Nanobody designs against a nuclear transport factor 2 family protein

The target was a nuclear transport factor 2 family protein from Weeksellaceae: MKTILNTLLLIILNFTGTFNAQKTPLDTLNYLKQFEINKAQYINKPLSILLNNMTAIKPKTHWGDSNPNNKNAVVSTMFNFCEKYYTFNNAITMRITWDISFPRSEVEFPQNNNNFYYTNEEKLFYQDKIVKDISVYRR

The starting nanobody, numbered sequentially along its chain, was: QVQLVESGGGLVQVGGSLRLSCVVSGSTFSNNTVGWYRQAPGKRREMVADIFVTGYKYYAGSVKGRFTISRDNAKKTSYLQMNNVKPEDTGVYYCRLFSGGTYWGQGTQVTVSS

Here is the predicted structure of the unmutated complex.
Amino acid sequence: MKTILNTLLLIILNFTGTFNAQKTPLDTLNYLKQFEINKAQYINKPLSILLNNMTAIKPKTHWGDSNPNNKNAVVSTMFNFCEKYYTFNNAITMRITWDISFPRSEVEFPQNNNNFYYTNEEKLFYQDKIVKDISVYRR
Amino acid sequence: QVQLVESGGGLVQVGGSLRLSCVVSGSTFSNNTVGWYRQAPGKRREMVADIFVTGYKYYAGSVKGRFTISRDNAKKTSYLQMNNVKPEDTGVYYCRLFSGGTYWGQGTQVTVSS
């Protein structure tokens, strides 16, 4: 005898199947926003704490930012979560402000060598840096 | 001091359903993101679903539309309703709590048979 479970399966597929099949930029933005909303759990802690909890979506590229009065000190990093060639209207960014800035030269080797992609080298570089602030936005 | 205990695993036929539970002690729970993860033999542990403090739910693509994560803050319990299970859903299912760090339960085995 076919079970009640087959009926429940059909109902679930009818309600959600096509709408849940594909990740959208809004899904990505909403997911990342959760970490901004709950930033108190990550501030004053190594970046690895945050990234280990962001298991569904990983950064794609990283871009250092400096204050105008000291362009050689990276005070924050913009992590983008879309393919590098993705259109301008869909760039979703998590900006991490660092507790202690670091010299731009320290990140330039992996960044230039890896064409701004976030690789394991970038993970090792950032993982122990202390987070001061998190903001999530879309262009 | 934080403890997570999963239950509800077992043998289930392809196309069937199973409900997993995770009871948490030693934390406030309502202020914590809760997740369900799984590990098949020979594979890395992977995210299945997260439920955030805000109530926002996020699913792995492989389970979206079939699994539902929920929480009952009064009982300090998270549930994973698994519907239309497939052989690739076989594995040990772990509850994860994020509270200043990561806490894991011991896991509960789910085996999908034809």

Every structure here was predicted, and every verdict on binding was computed from those structures rather than measured.

Design 1. F52W enlarged the binder's Phe52, a CDR2 residue that packed against target Tyr31, Gln34 and Phe35. The substitution was predicted to impair binding severely, and no reliable pose emerged. Tryptophan is also aromatic, so its extra bulk may have been the problem. The starting design remained the current lead.

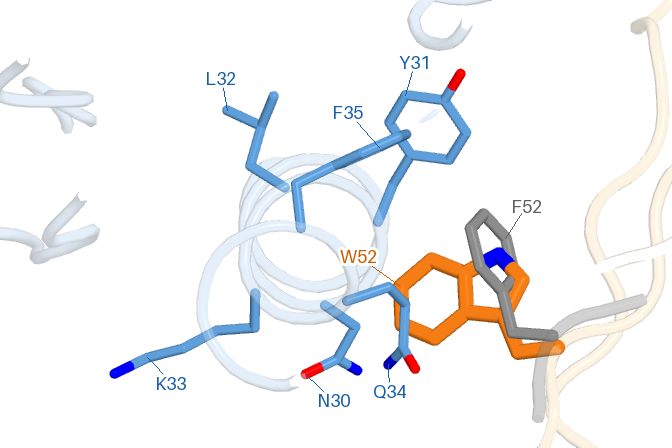
F52W overlaid on the earlier pose near target Tyr31, Gln34 and Phe35, with the old side chain gray, the new one orange and target residues blue. Only one of the repeated predictions is pictured each time, with dashes for its possible hydrogen bonds; the discussion ignores those that don't recur across predictions.

Design 2. F98I replaced the CDR3 ring that rested on target Asn53. Predicted binding was essentially unchanged, and the substitution was not kept. Ile98 packed on the same residue, suggesting that a branched hydrophobic side chain could supply this contact.

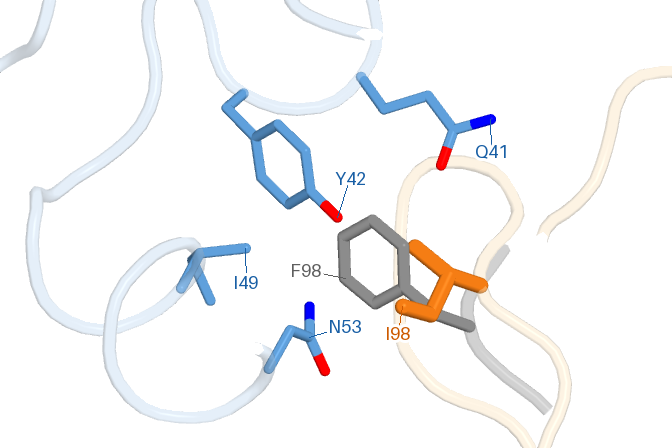
F98I with target Gln41, Tyr42, Ile49 and Asn53.

Design 3. G100D added an acid at a CDR3 glycine that only grazed target Lys45. The complex was predicted to be about as stable as before, so the current lead stood. Asp100 did form a salt bridge with Lys45, but exposed charge pairs often gain little because water already solvates both partners well.

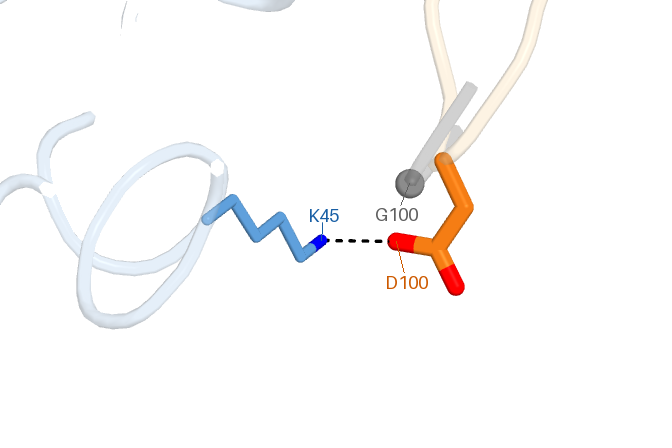
G100D with target Lys45.

Design 4. V53Q/Y56F/S99D/G100Q changed CDR2 and CDR3 together. Binder Val53 had brushed target Asn38, while Tyr56 packed on target Asn30, Tyr31 and Gln34 and hydrogen-bonded to the backbone of Asp27. Binder Ser99 had no consistent partner, and Gly100 lay at the edge of target Lys45. The set was predicted to improve binding greatly and became the current lead. Gln53 packed on target Asn38 and hydrogen-bonded to it and to Gln41, while Phe56 kept the ring's packing without the hydroxyl's bond. Asp99 found no steady partner, and Gln100 only skimmed target Lys45 and Ile49. Elsewhere, binder Tyr58 gained packing on target Asp27, and binder Thr54 lost its packing on target Ile37. Amides can both donate and accept hydrogen bonds, making Gln53 a plausible contributor, though no substitution was isolated.

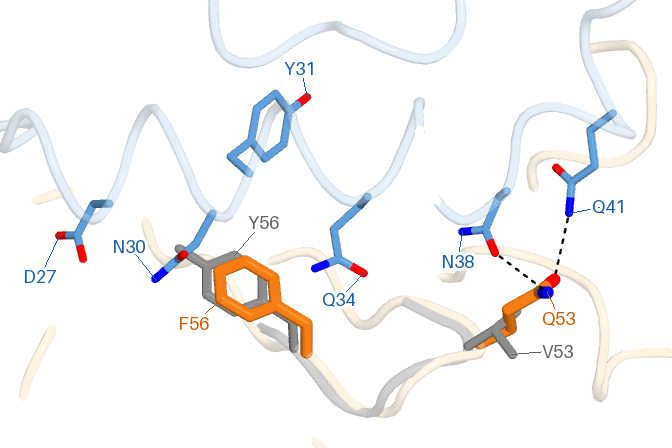
Y56F/V53Q with target Asp27, Asn30, Tyr31, Gln34, Asn38 and Gln41.

Design 5. N31F/F52I/Q53T/F98Q involved every CDR. The backbone of binder Asn31 had hydrogen-bonded to target Gln41, Phe52 and Gln53 held the contacts described above, and Phe98 now lay against target Asn52 and Asn53. These changes were predicted to destabilize the complex greatly and were dropped. With no dependable pose, lost ring packing and the shorter reach of threonine were only possible explanations.

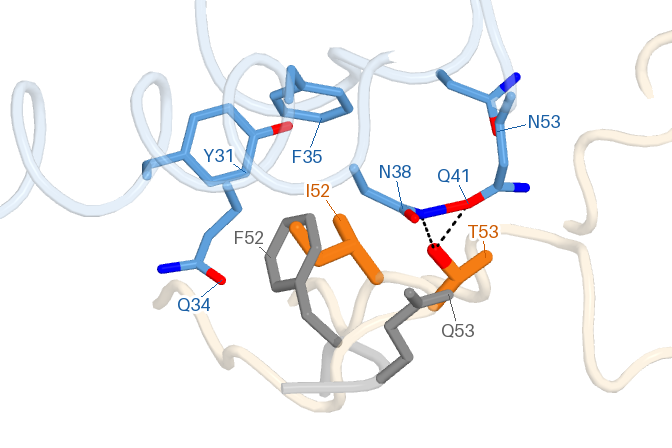
F52I/Q53T with target Tyr31, Gln34, Phe35, Asn38, Gln41 and Asn53.

Design 6. F52M/Q53L/F98Y/T102P again altered the binder's Phe52, Gln53 and Phe98, along with Thr102, a CDR3 residue in marginal contact with target Asn52. A large impairment of binding was predicted, and the current lead was retained. The nanobody could not be placed with confidence. Methionine lacks a flat ring, leucine cannot reproduce glutamine's hydrogen bonds, and proline restricts the backbone, so several causes were plausible.

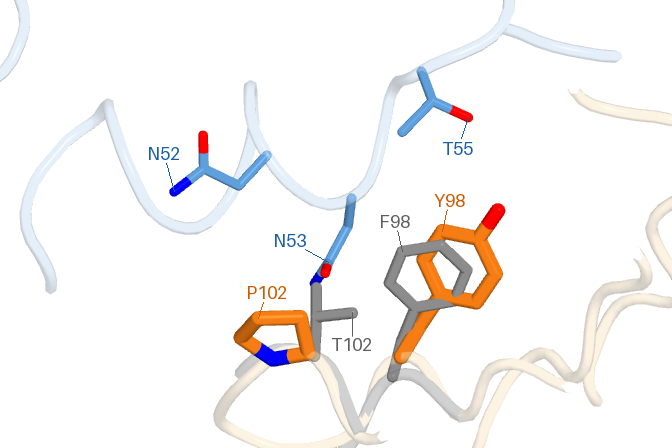
F98Y/T102P superimposed on the earlier pose, with target Asn52, Asn53 and Thr55.

Design 7. F56I/Y58K/R96E/F98G replaced the binder's Phe56, which lay on target Asn30, Tyr31 and Gln34, and Tyr58, which lay on target Lys23, Asp27, Tyr31 and Ala56. In CDR3, Arg96 had hydrogen-bonded to the backbone of target Asn52, a residue Phe98 also touched. The combination was predicted to destabilize the complex severely and was discarded. No credible pose remained, perhaps because the rings were gone and glutamate cannot donate hydrogen bonds as arginine does.

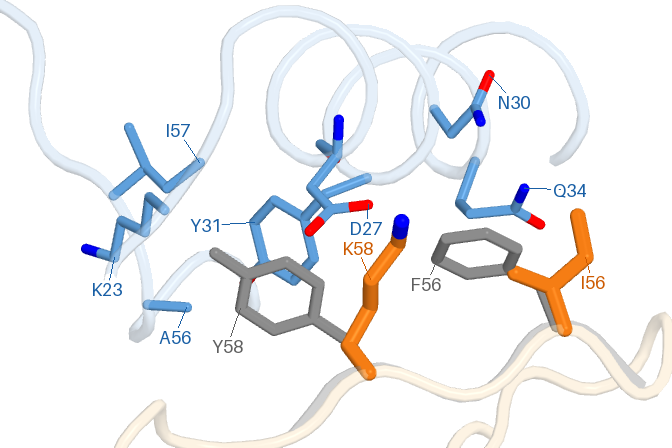
Y58K/F56I set on the earlier pose, with target Asp27, Asn30, Tyr31, Gln34 and Ala56.

Design 8. T33I changed a CDR1 threonine that had no steady contact with the target. It was predicted to impair binding and was not adopted. Ile33 packed on target Phe35, but binder Gln53 lost its packing on target Asn38 and its hydrogen bonds to Asn38 and Gln41. The new hydrophobic contact apparently came at the expense of a more useful polar network.

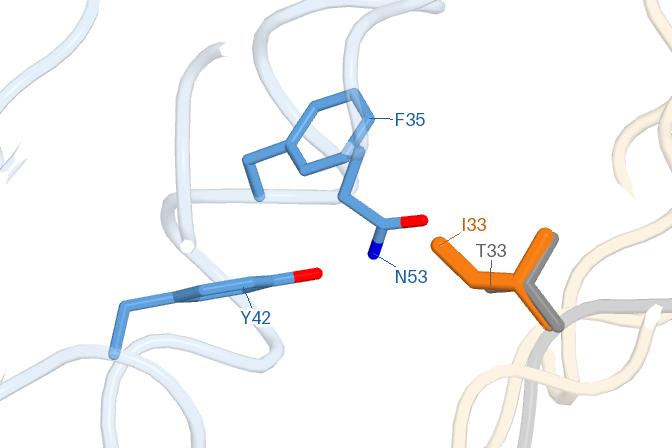
T33I with target Phe35, Tyr42 and Asn53.

Design 9. D50E/T54V/F56Q/Y58R reworked CDR2. Binder Asp50 had lightly touched target Tyr31 and Thr55, Thr54 hydrogen-bonded to target Gln34, and Phe56 and Tyr58 both packed on target Tyr31. Binding was predicted to be greatly impaired, leaving the current lead in place. The pose was too uncertain to interpret, but valine lacks threonine's hydroxyl, and flexible polar chains probably substituted poorly for the rings.

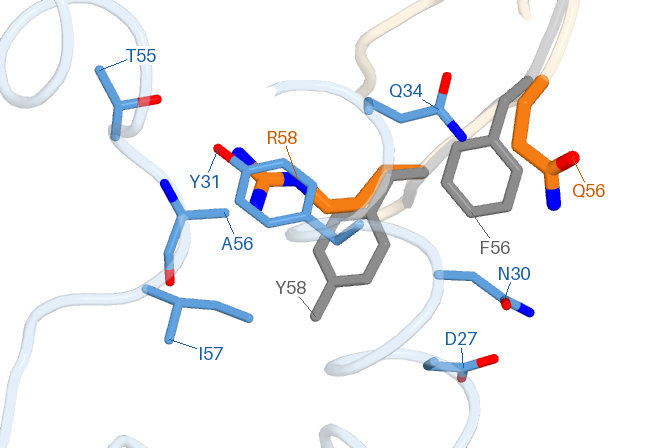
F56Q/Y58R overlaid on the earlier pose, with target Asp27, Asn30, Tyr31, Gln34 and Ala56.

Design 10. Q53V/F56Y/K57A/Y58F restored the starting residues at binder positions 53 and 56, shortened Lys57, which had no stable partner, and removed the hydroxyl from Tyr58, whose ring lay on target Tyr31. The set was predicted to destabilize the complex and was not carried forward. Val53 merely brushed target Asn38, Tyr56 packed on target Asn30 and Gln34 but not Tyr31, and Ala57 made no steady contact. Phe58 packed on target Asp27, Tyr31, Ala56 and Ile57. Losing the Gln53 hydrogen bonds would fit design 8, although the substitutions could not be separated.

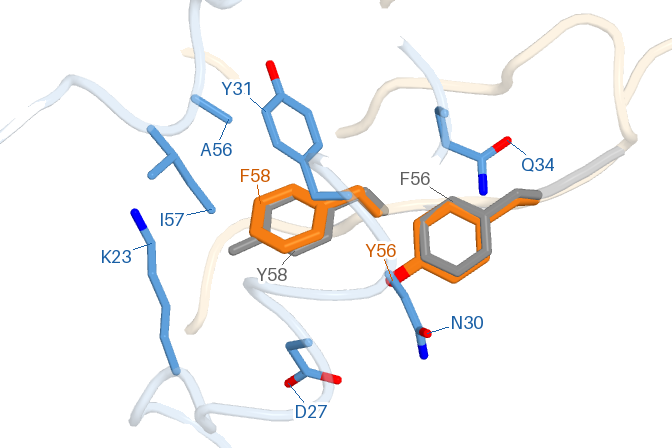
Y58F/F56Y with target Asp27, Asn30, Tyr31, Gln34, Ala56 and Ile57.

Design 11. F52R put a positive charge where the binder's ring met target Tyr31, Gln34 and Phe35. This alone was predicted to impair binding severely, and it was dropped. No convincing pose was found. Together with design 1, this suggested that the site suited phenylalanine's particular size and nonpolar face.

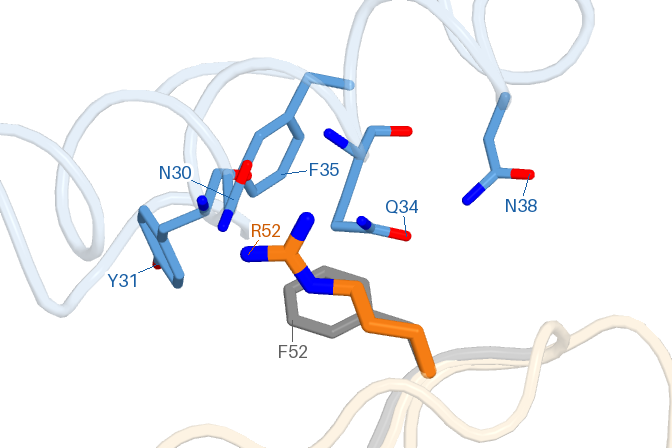
F52R superimposed on the earlier pose, with target Tyr31, Gln34 and Phe35.

Design 12. G101E introduced an acid at a CDR3 glycine with no consistent target contact. It was predicted to improve binding, and this design became the current lead. Glu101 had no steady partner either, so its own contacts did not explain the gain. Replacing a flexible glycine may have steadied the loop.

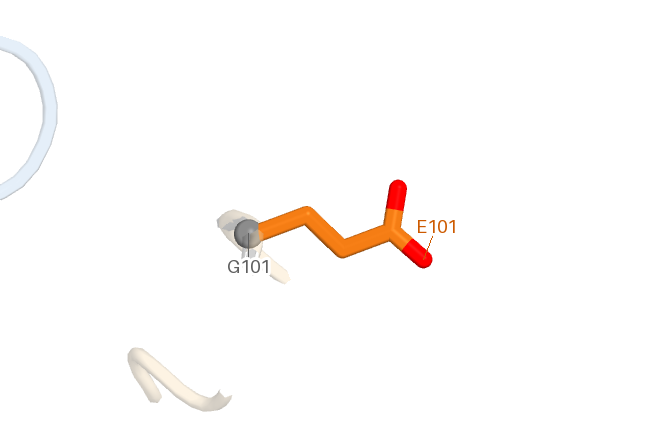
G101E, with no target residue close enough to be drawn.

Design 13. T33I/F52L/Y58V/Q100G was made on a current lead whose Thr33 now hydrogen-bonded to target Asn53. Binder Phe52 and Tyr58 still packed on target Tyr31, and Gln100 skimmed target Lys45 and Ile49. Severe destabilization of the complex was predicted, and the design was set aside. It gave no trustworthy pose, possibly because it combined the previously unfavorable T33I with smaller side chains in place of CDR2 rings.

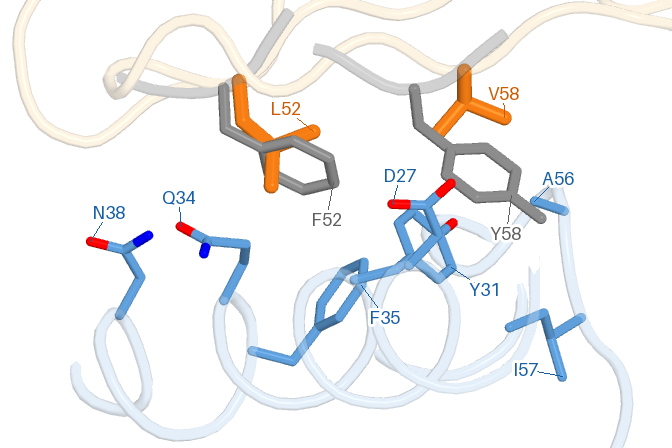
Y58V/F52L with target Asp27, Tyr31, Gln34, Phe35 and Ala56.

Design 14. T33I/D50W/F56I/F98W replaced the binder's hydrogen-bonding Thr33, lightly engaged Asp50 and closely packed Phe56. It also changed Phe98, which by now packed on target Tyr42, Ile49, Asn52 and Asn53. The substitutions were predicted to impair binding greatly and were not kept. The tryptophans may have crowded the interface, but there was no reliable pose in which to check this.

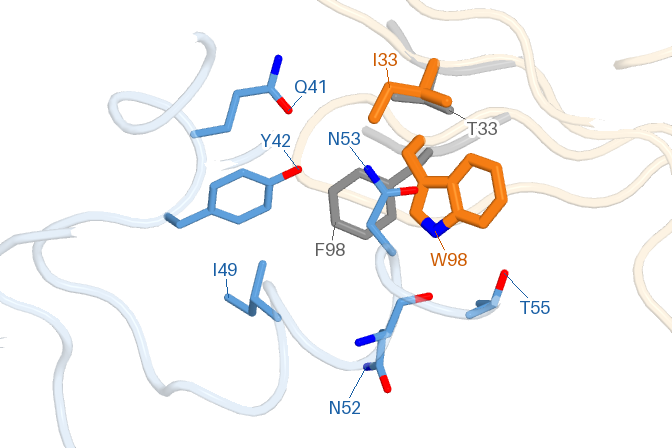
F98W/T33I set on the earlier pose, with target Tyr42, Ile49, Asn52 and Asn53.

Design 15. F52Y/F56L/F98L/Q100E altered the binder's phenylalanines facing target Tyr31 (positions 52 and 56) and Tyr42 (position 98), plus Gln100 near target Lys45. Although each exchange was conservative, together they were predicted to destabilize the complex greatly, and the current lead stood. The binding mode became uncertain. A hydroxyl at position 52 may not have fitted, or the leucines may have packed less well than rings.

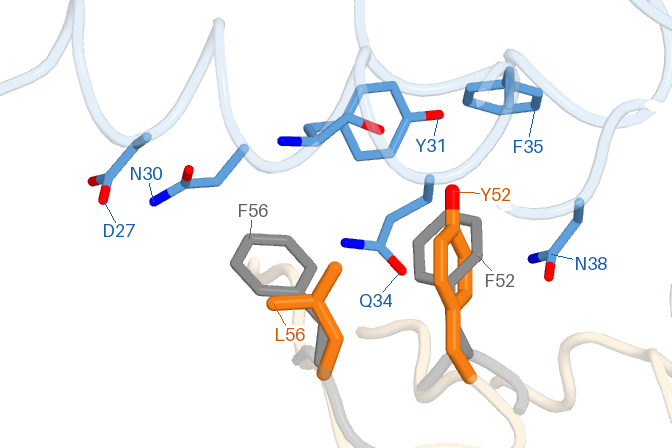
F52Y/F56L overlaid on the earlier pose, with target Asn30, Tyr31, Gln34 and Phe35.

Design 16. F56P/Y58W/F98L/Q100L changed the binder's Phe56 and Tyr58, both against target Tyr31, along with Phe98 and Gln100 near target Ile49. Binding was predicted to be severely impaired, so none was retained. No pose was well supported. Proline may have distorted CDR2, and tryptophan may have been too large at position 58.

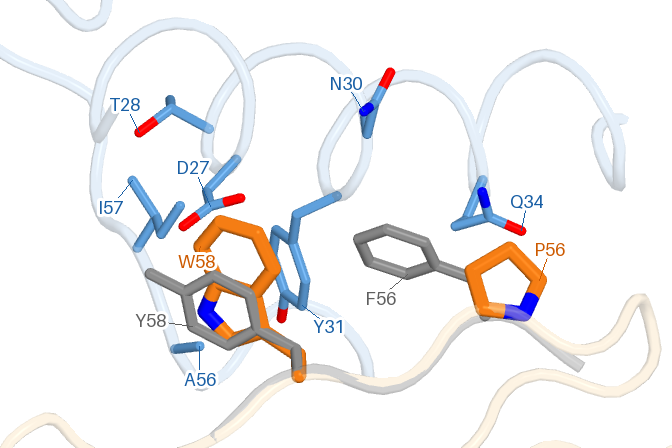
Y58W/F56P superimposed on the earlier pose, with target Asp27, Asn30, Tyr31, Gln34 and Ala56.

Design 17. Y58G removed the binder side chain that packed on target Asp27, Tyr31 and Ala56. The substitution was predicted to destabilize the complex greatly and was discarded. The pose could no longer be resolved, suggesting that Tyr58 was an anchor, although glycine may also have loosened the backbone.

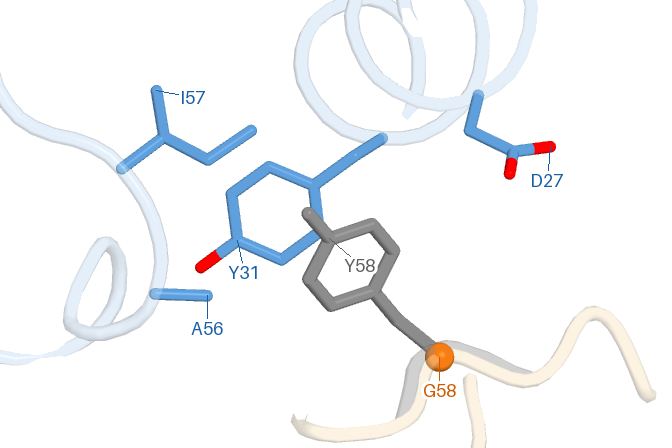
Y58G set on the earlier pose, with target Asp27, Tyr31, Ala56 and Ile57.

Design 18. N31I/F52E/R96Y/F98I changed the binder's Asn31, whose backbone bonded to target Gln41, and Arg96, which hydrogen-bonded to target Asn53 and the Asn52 backbone. It also replaced the packing rings of Phe52 and Phe98. The set was predicted to impair binding severely and was dropped. No dependable pose emerged. Since F98I had been neutral earlier, a charge against the target's aromatic residues or the loss of arginine seemed likelier causes.

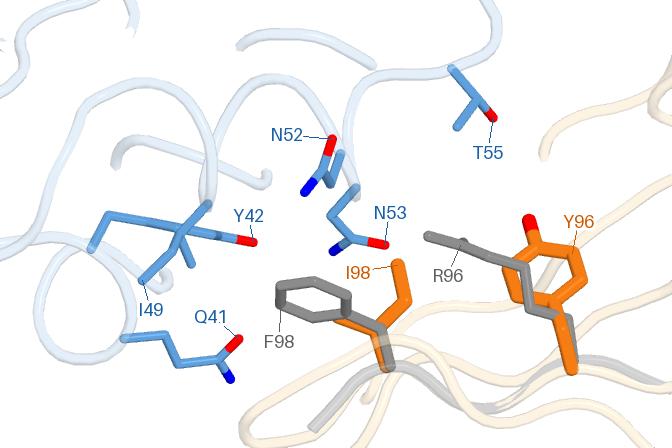
F98I/R96Y overlaid on the earlier pose, with target Tyr42, Ile49, Asn52 and Asn53.

The best overall was design 12, which carried V53Q/Y56F/S99D/G100Q/G101E. It was predicted to bind much better than the start, with moderate confidence in the modelled interface.

Its sequence was: QVQLVESGGGLVQVGGSLRLSCVVSGSTFSNNTVGWYRQAPGKRREMVADIFQTGFKYYAGSVKGRFTISRDNAKKTSYLQMNNVKPEDTGVYYCRLFDQETYWGQGTQVTVSS

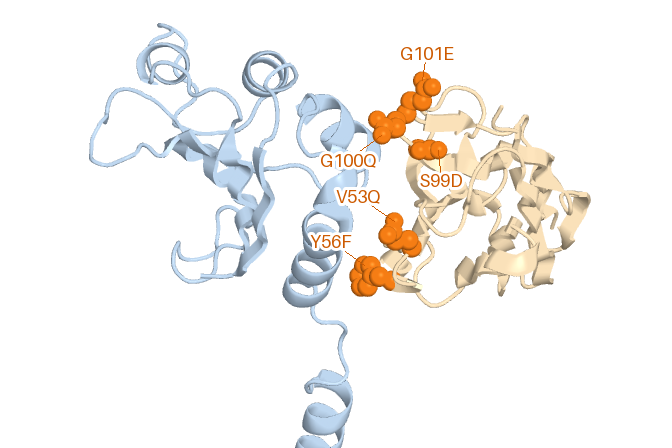
The whole final complex, with the target pale blue, the binder pale orange and side chains that differ from the start as orange spheres.

The predictions favored aromatic CDR2 side chains around target Tyr31: phenylalanine at binder position 52, tyrosine at 58 and, less directly tested, phenylalanine or tyrosine at 56. Polar residues bordered this core, with binder Gln53 bonding to target Asn38 and Gln41, binder Thr54 to target Gln34, and binder Thr33 and Arg96 to target Asn53. Position 98 suited a hydrophobic side chain, and glutamate was favored over glycine at 101. Framework residues Tyr37, Met47 and Lys64 met target Thr55, Ala56 and Asp27, respectively, but were never varied.

The predictions argued against replacing binder Phe52, stripping the ring from position 58, or placing isoleucine at 33. They also gave little reason to pursue a contact for its own sake, since a salt bridge to target Lys45 brought no gain and new packing on target Phe35 cost the Gln53 hydrogen bonds.